# A minibinder for transcription factor E

The target is transcription factor E from Candidatus Lokiarchaeota.

Target sequence: MDFGGKEAIVISKILLNTPNEDLTDERIAELSGVKLNIVRKILYILNENKLTEFQRVRDKRSGWYIYYWTETFGNLPNLLSERKDAVAEKLDIRMKFEAENFFFICNNGCAGRFIFIDAMDLNFNCPNCDGGILSEERNKKKVSFLKDTIIKLRNE

Starting minibinder: MRRRSREERAEEYLALLVFFELLEDDRRVDLDEFLDFIEEAADEDGGDDDAAFWAAIERFARRHFS

Predicted complex (target, then binder):
């Protein structure tokens, strides 16, 4: 399970909307209806990303530590910028691949997209149907779109 | 008209953060699927402004988390 999606949002709402209550993982589980072990995983993931912090308080009567959680969502814009930059890097690699190659697809609409050398090895015959022919697919629009997307991700 | 609350902004940012993290690692979101969706959304809106772009990303991200 990735970030937990829905559960992370519910837990985040509780952290944001309960600022005057000391929130333990158990209390968050009670308020959210999310299982405690899932709450713990999500709180750790958020903490690793600097989106939560905890205060550890020793209960003198029991001798045990109690952990109280708070949000640090002021870090969200910076963290999001880092993730967008990482995606932009992947798109830059893909854009270069698109710009440096010619691509071919089956005229019968079969799945598959072939670079020139692979299409040549197939003698421009679709490997997925009888009689399909691999025809050049225009990709200049895709390269332009990738470039524009990279700019948008890096300018945010 | 009501301005977005602190909760609504945080929810939006968290969804985008998770989505871009998945794209970075290629674990759960196909980059080609993402690009095709965003390209199609741009064509349908008839414009390439930033607001439409980010709205399309948000729509795609919600499909992966529903």
């Amino acid at each position: 399970m990735d970030f937990g999606g829905k559960e992370a949002i519910v837990i985040s709402k509780i952290l944001l909307n309960t600022p005057n209550e000391d929130l333990t993982d158990e209390r968050i589980a009670e308020l959210s209806g999310v299982k405690l072990n899932i709450v713990r995983k999500i709180l750790y993931i958020l903490n690793e990303n600097k989106l939560t912090e905890f205060q550890r308080v020793r209960d003198k009567r029991s001798g045990w530590y109690i952990y109280y959680w708070t949000e640090t969502f002021g870090n969200l814009p910076n963290l999001l910028s880092e993730r967008k930059d990482a995606v932009a890097e992947k798109l830059d690699i893909r854009m270069k691949f698109e710009a440096e190659n010619f691509f071919f697809i089956c005229n019968n609409g079969c799945a598959g997209r072939f670079i020139f050398i692979d299409a040549m090895d197939l003698n421009f015959n679709c490997p997925n149907c009888d009689g399909g022919i691999l025809s050049e697919e225009r990709n200049k629009k895709k390269v332009s779109f990738l470039k524009d997307t990279i700019i948008k991700l890096r300018n945010e | 008209m009501r301005r977005r609350s602190r909760e609504e902004r945080a929810e939006e940012y968290l969804a985008l953060l998770v989505f871009f993290e998945l794209l970075e690692d290629d674990r759960r979101v196909d980059l080609d699927e993402f690009l095709d969706f965003i390209e199609e959304a741009a064509d349908e809106d008839g414009g390439d402004d930033d607001a439409a772009f980010w709205a399309a990303i948000e729509r795609f991200a919600r499909r992966h988390f529903s």

All structures and binding effects described here are predicted by computation, and none is measured.

## L23→Y

L23, in the binder's first helix, rests against target V87. With tyrosine in its place, predicted affinity is lower than for the starting design, which remains the reference. The mutant has no reliable bound pose, so the cause is uncertain. A large ring with a polar tip may suit this small nonpolar contact less well than leucine does.

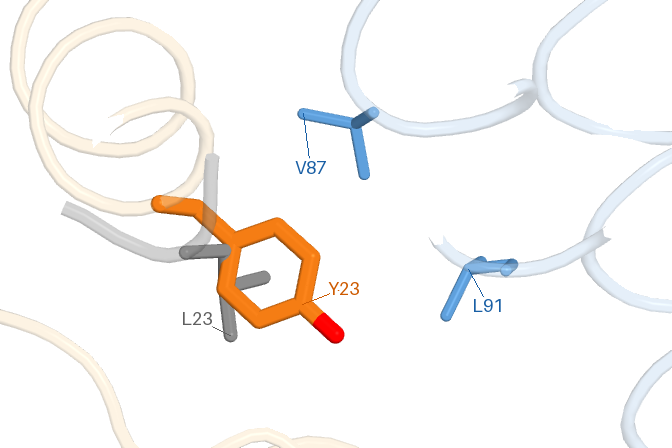
L23→Y beside target V87 and L91, with the old side chain in gray, the new one in orange and target residues in blue. These views use one predicted model apiece and draw its polar contacts as dashes; only those that persist from model to model count as bonds in the text.

## E7→F + I38→E

Binder E7, in the first helix, hydrogen-bonds to target N17, while I38, in the second, lies against target F145. The mutant is expected to be a weaker binder and is set aside. Its placement is uncertain, but either edit could be a mismatch: phenylalanine cannot supply the hydrogen bond, and glutamate brings charge to a nonpolar contact.

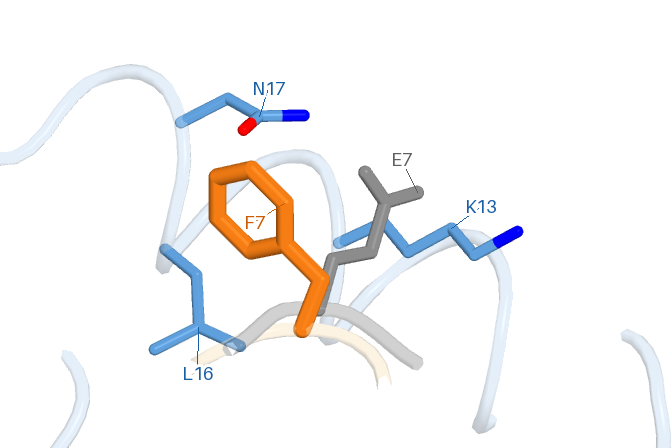
E7→F with target K13, L16 and N17.

## F53→Y

F53, in the binder's third helix, packs against target T149 and K152. Adding a hydroxyl to the ring lowers predicted affinity, and the reference stands. No dependable pose shows where the hydroxyl goes. It may lack room, or give up water without finding a hydrogen-bond partner.

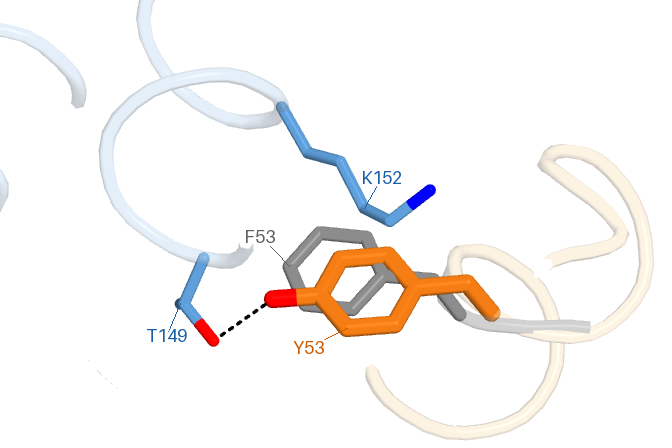
F53→Y with target T149 and K152.

## E24→W + L35→Y

In the binder's first helix, E24 touches target A86 and makes a backbone hydrogen bond to target K90. In the second, L35 meets target L91 and L146. Predicted affinity is lower, so neither edit is kept. The bound arrangement is unresolved. Both new rings are bulky, and crowding at either site is plausible.

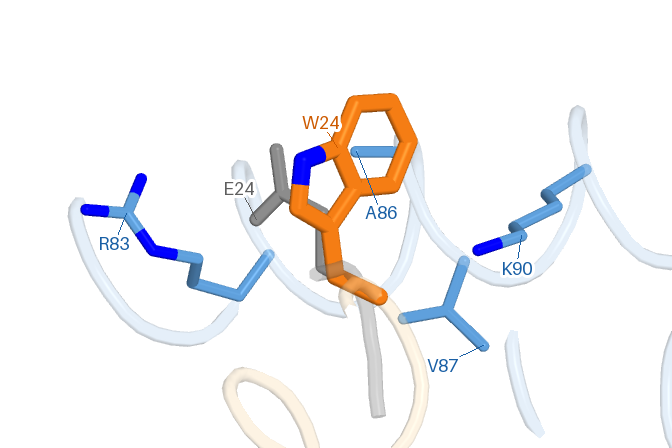
E24→W with target R83, A86, V87 and K90.

## L23→E + D26→Y

Binder L23 covers target V87, and D26, in the following loop, forms a salt bridge with target K90. This mutant is expected to be a much weaker binder and is dropped. There is no trustworthy pose, but the edits put a charge where a nonpolar contact lay and remove the charge that paired with the lysine. Both may contribute.

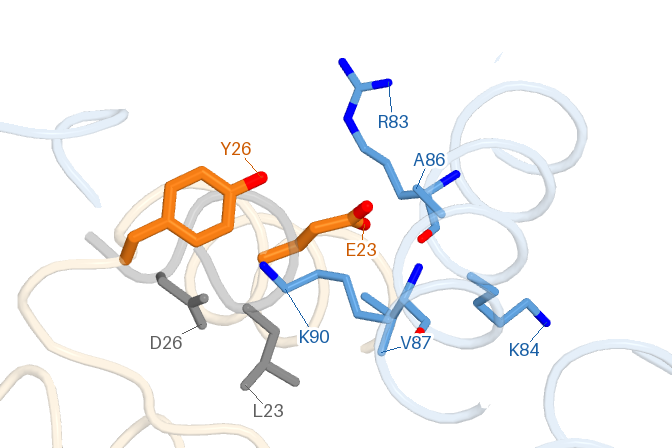
L23→E + D26→Y laid onto the reference pose, with target R83, K84, A86, V87 and K90.

## F20→H + E39→R

F20, in the binder's first helix, sits among target L80, K84, V87 and L153. E39, in the second, leans on target F145. Predicted affinity is far lower, leaving the reference unchanged. The mutant cannot be placed with confidence. Histidine is probably too polar for this largely hydrophobic site, although the charge reversal at 39 may also matter.

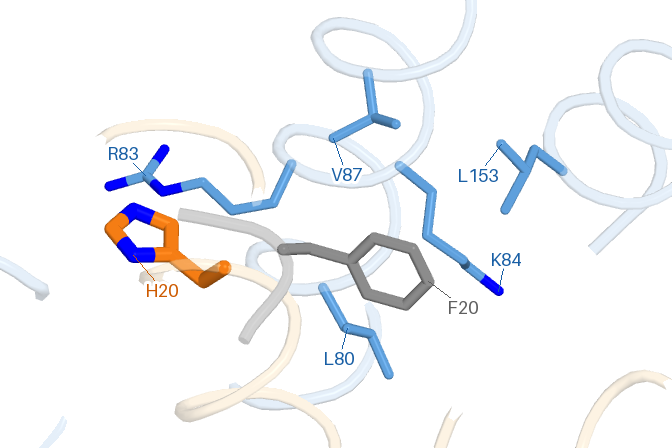
F20→H laid onto the reference pose, with target L80, R83, K84, V87 and L153.

## R28→I

R28, in the loop between the binder's first two helices, only grazes target D2. With isoleucine there, predicted affinity is higher, and the mutant becomes the reference. I28 makes no lasting contact with the target. Elsewhere, binder D50 no longer lies close to the like charge of target E156. That may relieve repulsion, but the local contacts do not explain the gain.

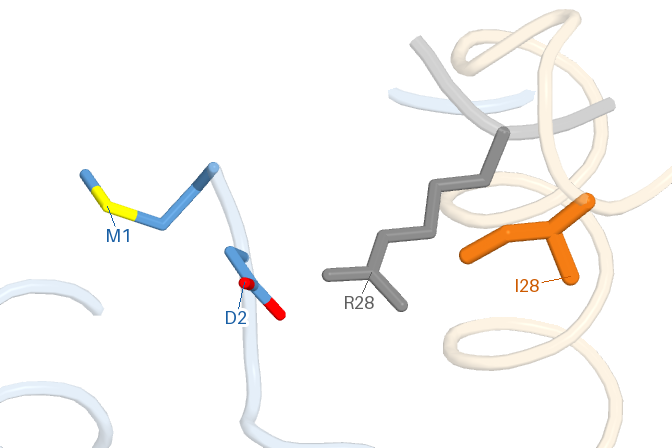
R28→I with target M1 and D2.

## L14→F + D26→N + F65→L

In the new reference, binder L14 in the first helix and F65 in the third both touch target I9, while D26 pairs with target K90. A much weaker binder is expected, and the edits are discarded. Without a credible pose, their effects cannot be separated. Asparagine has nearly the shape of aspartate but no charge, so this is another mutant in which a large predicted loss accompanies removal of that salt bridge.

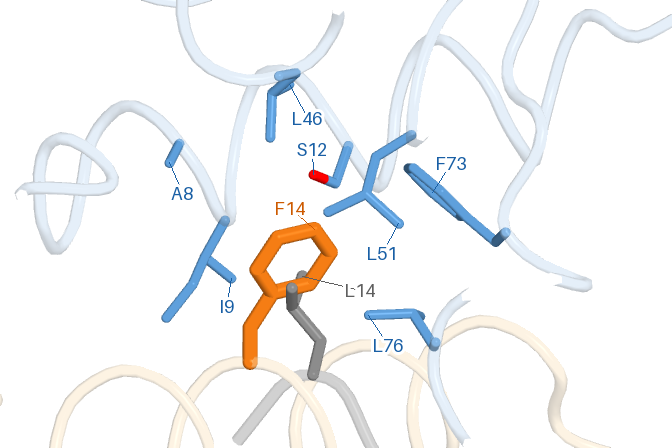
L14→F with target A8, I9, S12, L46, L51, F73 and L76.

## A10→F + V18→I + F19→E

All of these edits fall in the binder's first helix. A10 packs against target F73, V18 brushes target G5, and F19 has no consistent target contact. Predicted affinity is lower, and the reference is retained. The pose is in doubt. A rigid ring may fit poorly at 10, or a charge at 19 may disturb the binder's own packing.

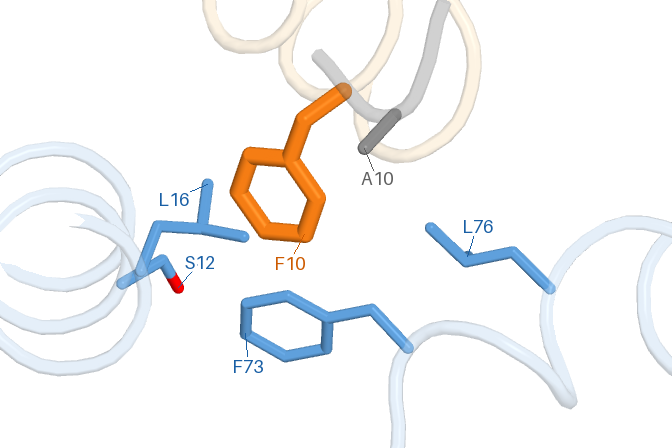
A10→F with target S12, L16, F73 and L76.

## Y13→W + E21→Y + D32→E

In the binder's first helix, Y13 lies across target L76, P77 and L80, and E21 lightly touches target M1 and F3. D32, in the second helix, forms a salt bridge with target R94. The mutant is expected to be a weaker binder and is not pursued. No firm pose emerges. Added bulk at 13, lost charge at 21 or a longer reach at 32 could each be responsible.

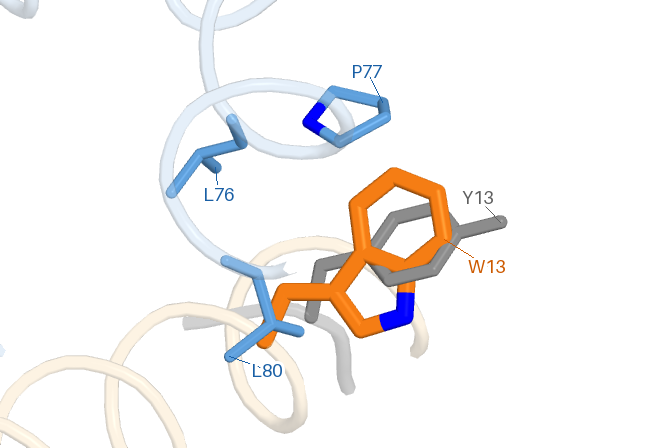
Y13→W with target L76, P77 and L80.

## Y13→Q + L14→M

These neighbors sit in the binder's first helix, Y13 against target L76, P77 and L80, and L14 against target I9. Predicted affinity is higher, and both edits enter the reference.

Q13 keeps target L76 and L80 but leaves P77, while M14 turns to L76. Binder E11 trades its salt bridge with target K13 for a hydrogen bond to target N17, and binder V18 settles against target G5. Binder L23 loses a backbone hydrogen bond to target K90, and binder W54 leaves target L153. Flexible, unbranched side chains may let the helix seat better, though neither edit can be credited alone.

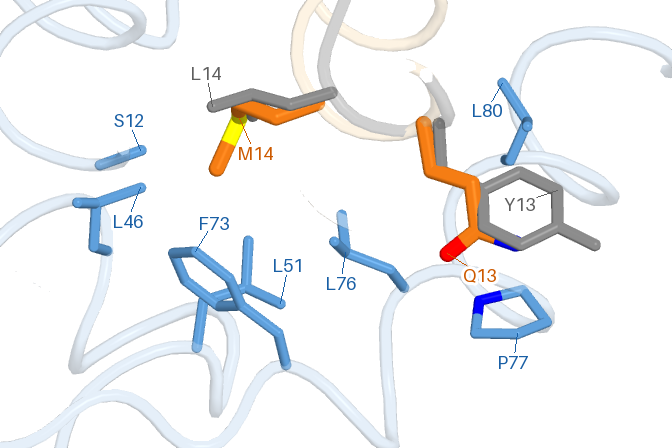
Y13→Q + L14→M with target S12, L46, L51, F73, L76, P77 and L80.

## F20→L

Binder F20 still sits among target L80, K84, V87 and L153. Replacing it with leucine makes predicted affinity much lower, so phenylalanine stays. L20 touches target R83, K84 and V87 but no longer reaches L80 or L153. Binder W54 takes over the contact with target L153 from binder F53. Since leucine is also nonpolar, the site appears to need the broad, flat shape of the phenyl ring as well as its hydrophobicity.

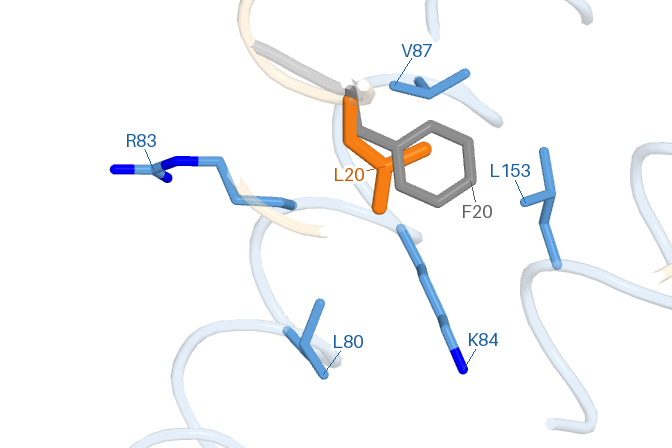
F20→L with target L80, R83, K84, V87 and L153.

## E21→K + E24→L

Binder E21 now packs against target D2 and F3 and hydrogen-bonds to their backbone, despite sharing the charge of D2. E24 touches target A86, with a backbone hydrogen bond to target K90. The mutant is expected to be a far weaker binder and is rejected.

L24 keeps those contacts and adds target V87. K21 leaves the target's N-terminal loop for target R83, and binder L17 loses target F3. The lysine is the likelier culprit, since it gives up the hydrogen bonds and lies beside another positive charge.

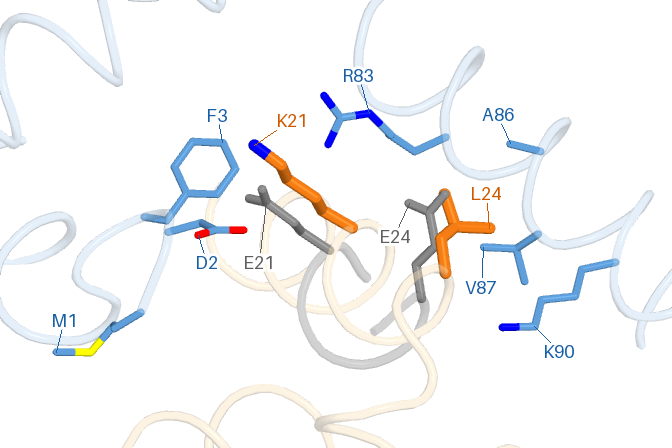
E21→K + E24→L with target M1, D2, F3, R83, A86, V87 and K90.

## A10→M + L16→Y

In the binder's first helix, A10 touches target L16 and F73, and the binder's own L16 touches target L80. Predicted affinity is essentially unchanged, and the reference stays. M10 additionally reaches target S12 and K13, while Y16 keeps target L80. The hydrogen bond to target N17 passes from binder E11 to E7, and binder Q13 loses target L80. Gains and losses may simply cancel.

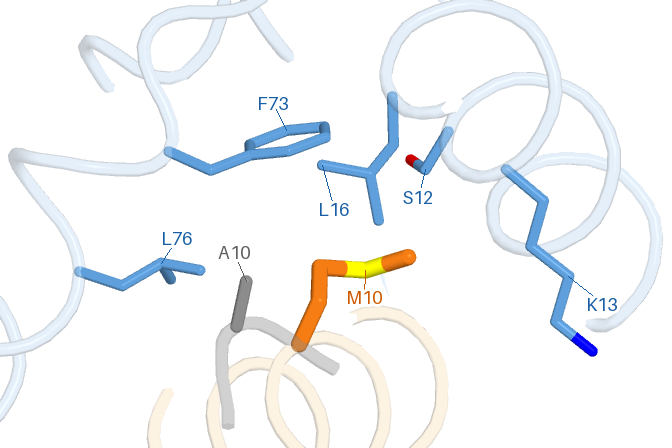
A10→M with target S12, K13, L16, F73 and L76.

## A10→S + L16→I + E39→A

Binder A10 meets target L16 and F73, binder L16 meets target L80, and binder E39 meets target F145. Predicted affinity falls sharply, and none of the edits is adopted.

Each new residue keeps its predecessor's partners, so the contacts explain little. Elsewhere, binder E21 loses its hydrogen bond to the backbone of target F3, and binder W54 gains target L153. Serine adds polarity at a nonpolar contact, and both serine and isoleucine favor helices less than the residues they replace, which may contribute.

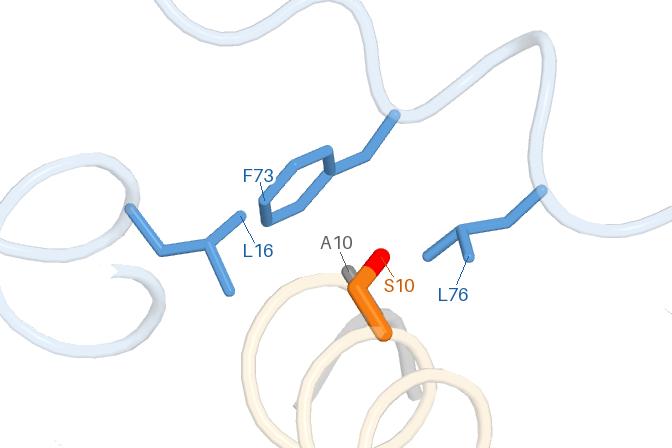
A10→S with target L16, F73 and L76.

## L17→F + E24→L + A61→V

In the binder's first helix, L17 contacts target F3, L79, L80 and R83, and E24 contacts target A86 and, through the backbone, K90. A61, in the third helix, has no stable target contact. This mutant is expected to be a stronger binder and becomes the reference.

F17 keeps the old partners and extends to target L51 and L76, probably filling the hydrophobic pocket more completely. L24 adds target V87 but loses the hydrogen bond, and V61 stays clear of the target. Binder M14 gains target L46, while binder E21 stops packing on target D2 and forms a salt bridge with target R83. Binder F20 loses target L80 and L153, so those particular contacts seem dispensable.

No edit is isolated here. Still, the presence of L24 in this mutant strengthens the suspicion that E21→K caused the earlier predicted loss.

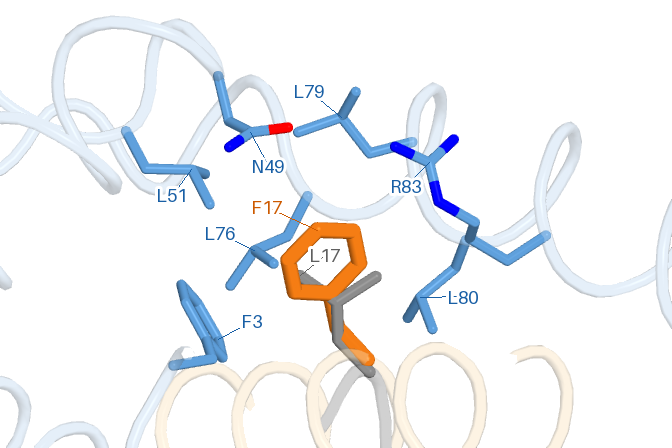
L17→F with target F3, N49, L51, L76, L79, L80 and R83.

## The resulting design

The best design carries Y13→Q + L14→M + L17→F + E24→L + R28→I + A61→V. Its predicted affinity is far higher than that of the starting design, and its interface is modelled with confidence.

Final sequence: MRRRSREERAEEQMALFVFFELLLDDRIVDLDEFLDFIEEAADEDGGDDDAAFWAAIERFVRRHFS

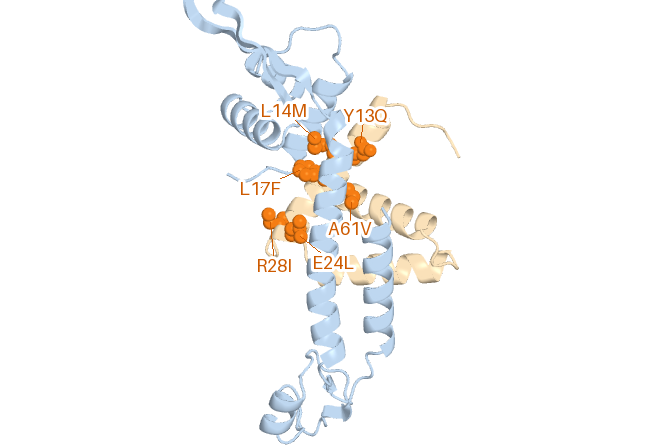
The final complex, with the target in pale blue, the binder in pale orange and side chains that differ from the start as orange spheres.

## What the target wants from a binder

The predictions favor a nonpolar face on the binder's first helix. M14 and F17 cover the patch around target L46, L51, L76 and L79, while F20, L23 and L24 surround target V87. Single edits support phenylalanine over leucine at 20, leucine over tyrosine at 23, and phenylalanine over tyrosine at 53, which faces target T149, K152 and L153. Binder L31, L35 and I38 extend the nonpolar surface to target L91, F145 and L146.

Around this core, the models favor acidic side chains opposite the target's basic ones: binder E21 with target R83, D26 with K90, and D32 with R94. Support for these, and for Q13, M14, F17 and L24, comes from combined edits and is less specific. Isoleucine is favored over arginine at binder position 28 for reasons that remain unclear.

The predictions argue against putting polar groups into nonpolar contacts, removing or reversing those acidic charges, and shrinking F20. Added bulk is best treated site by site: most mutants that introduce a larger ring are expected to bind more weakly, whereas the pocket at binder position 17 appears to have room for one.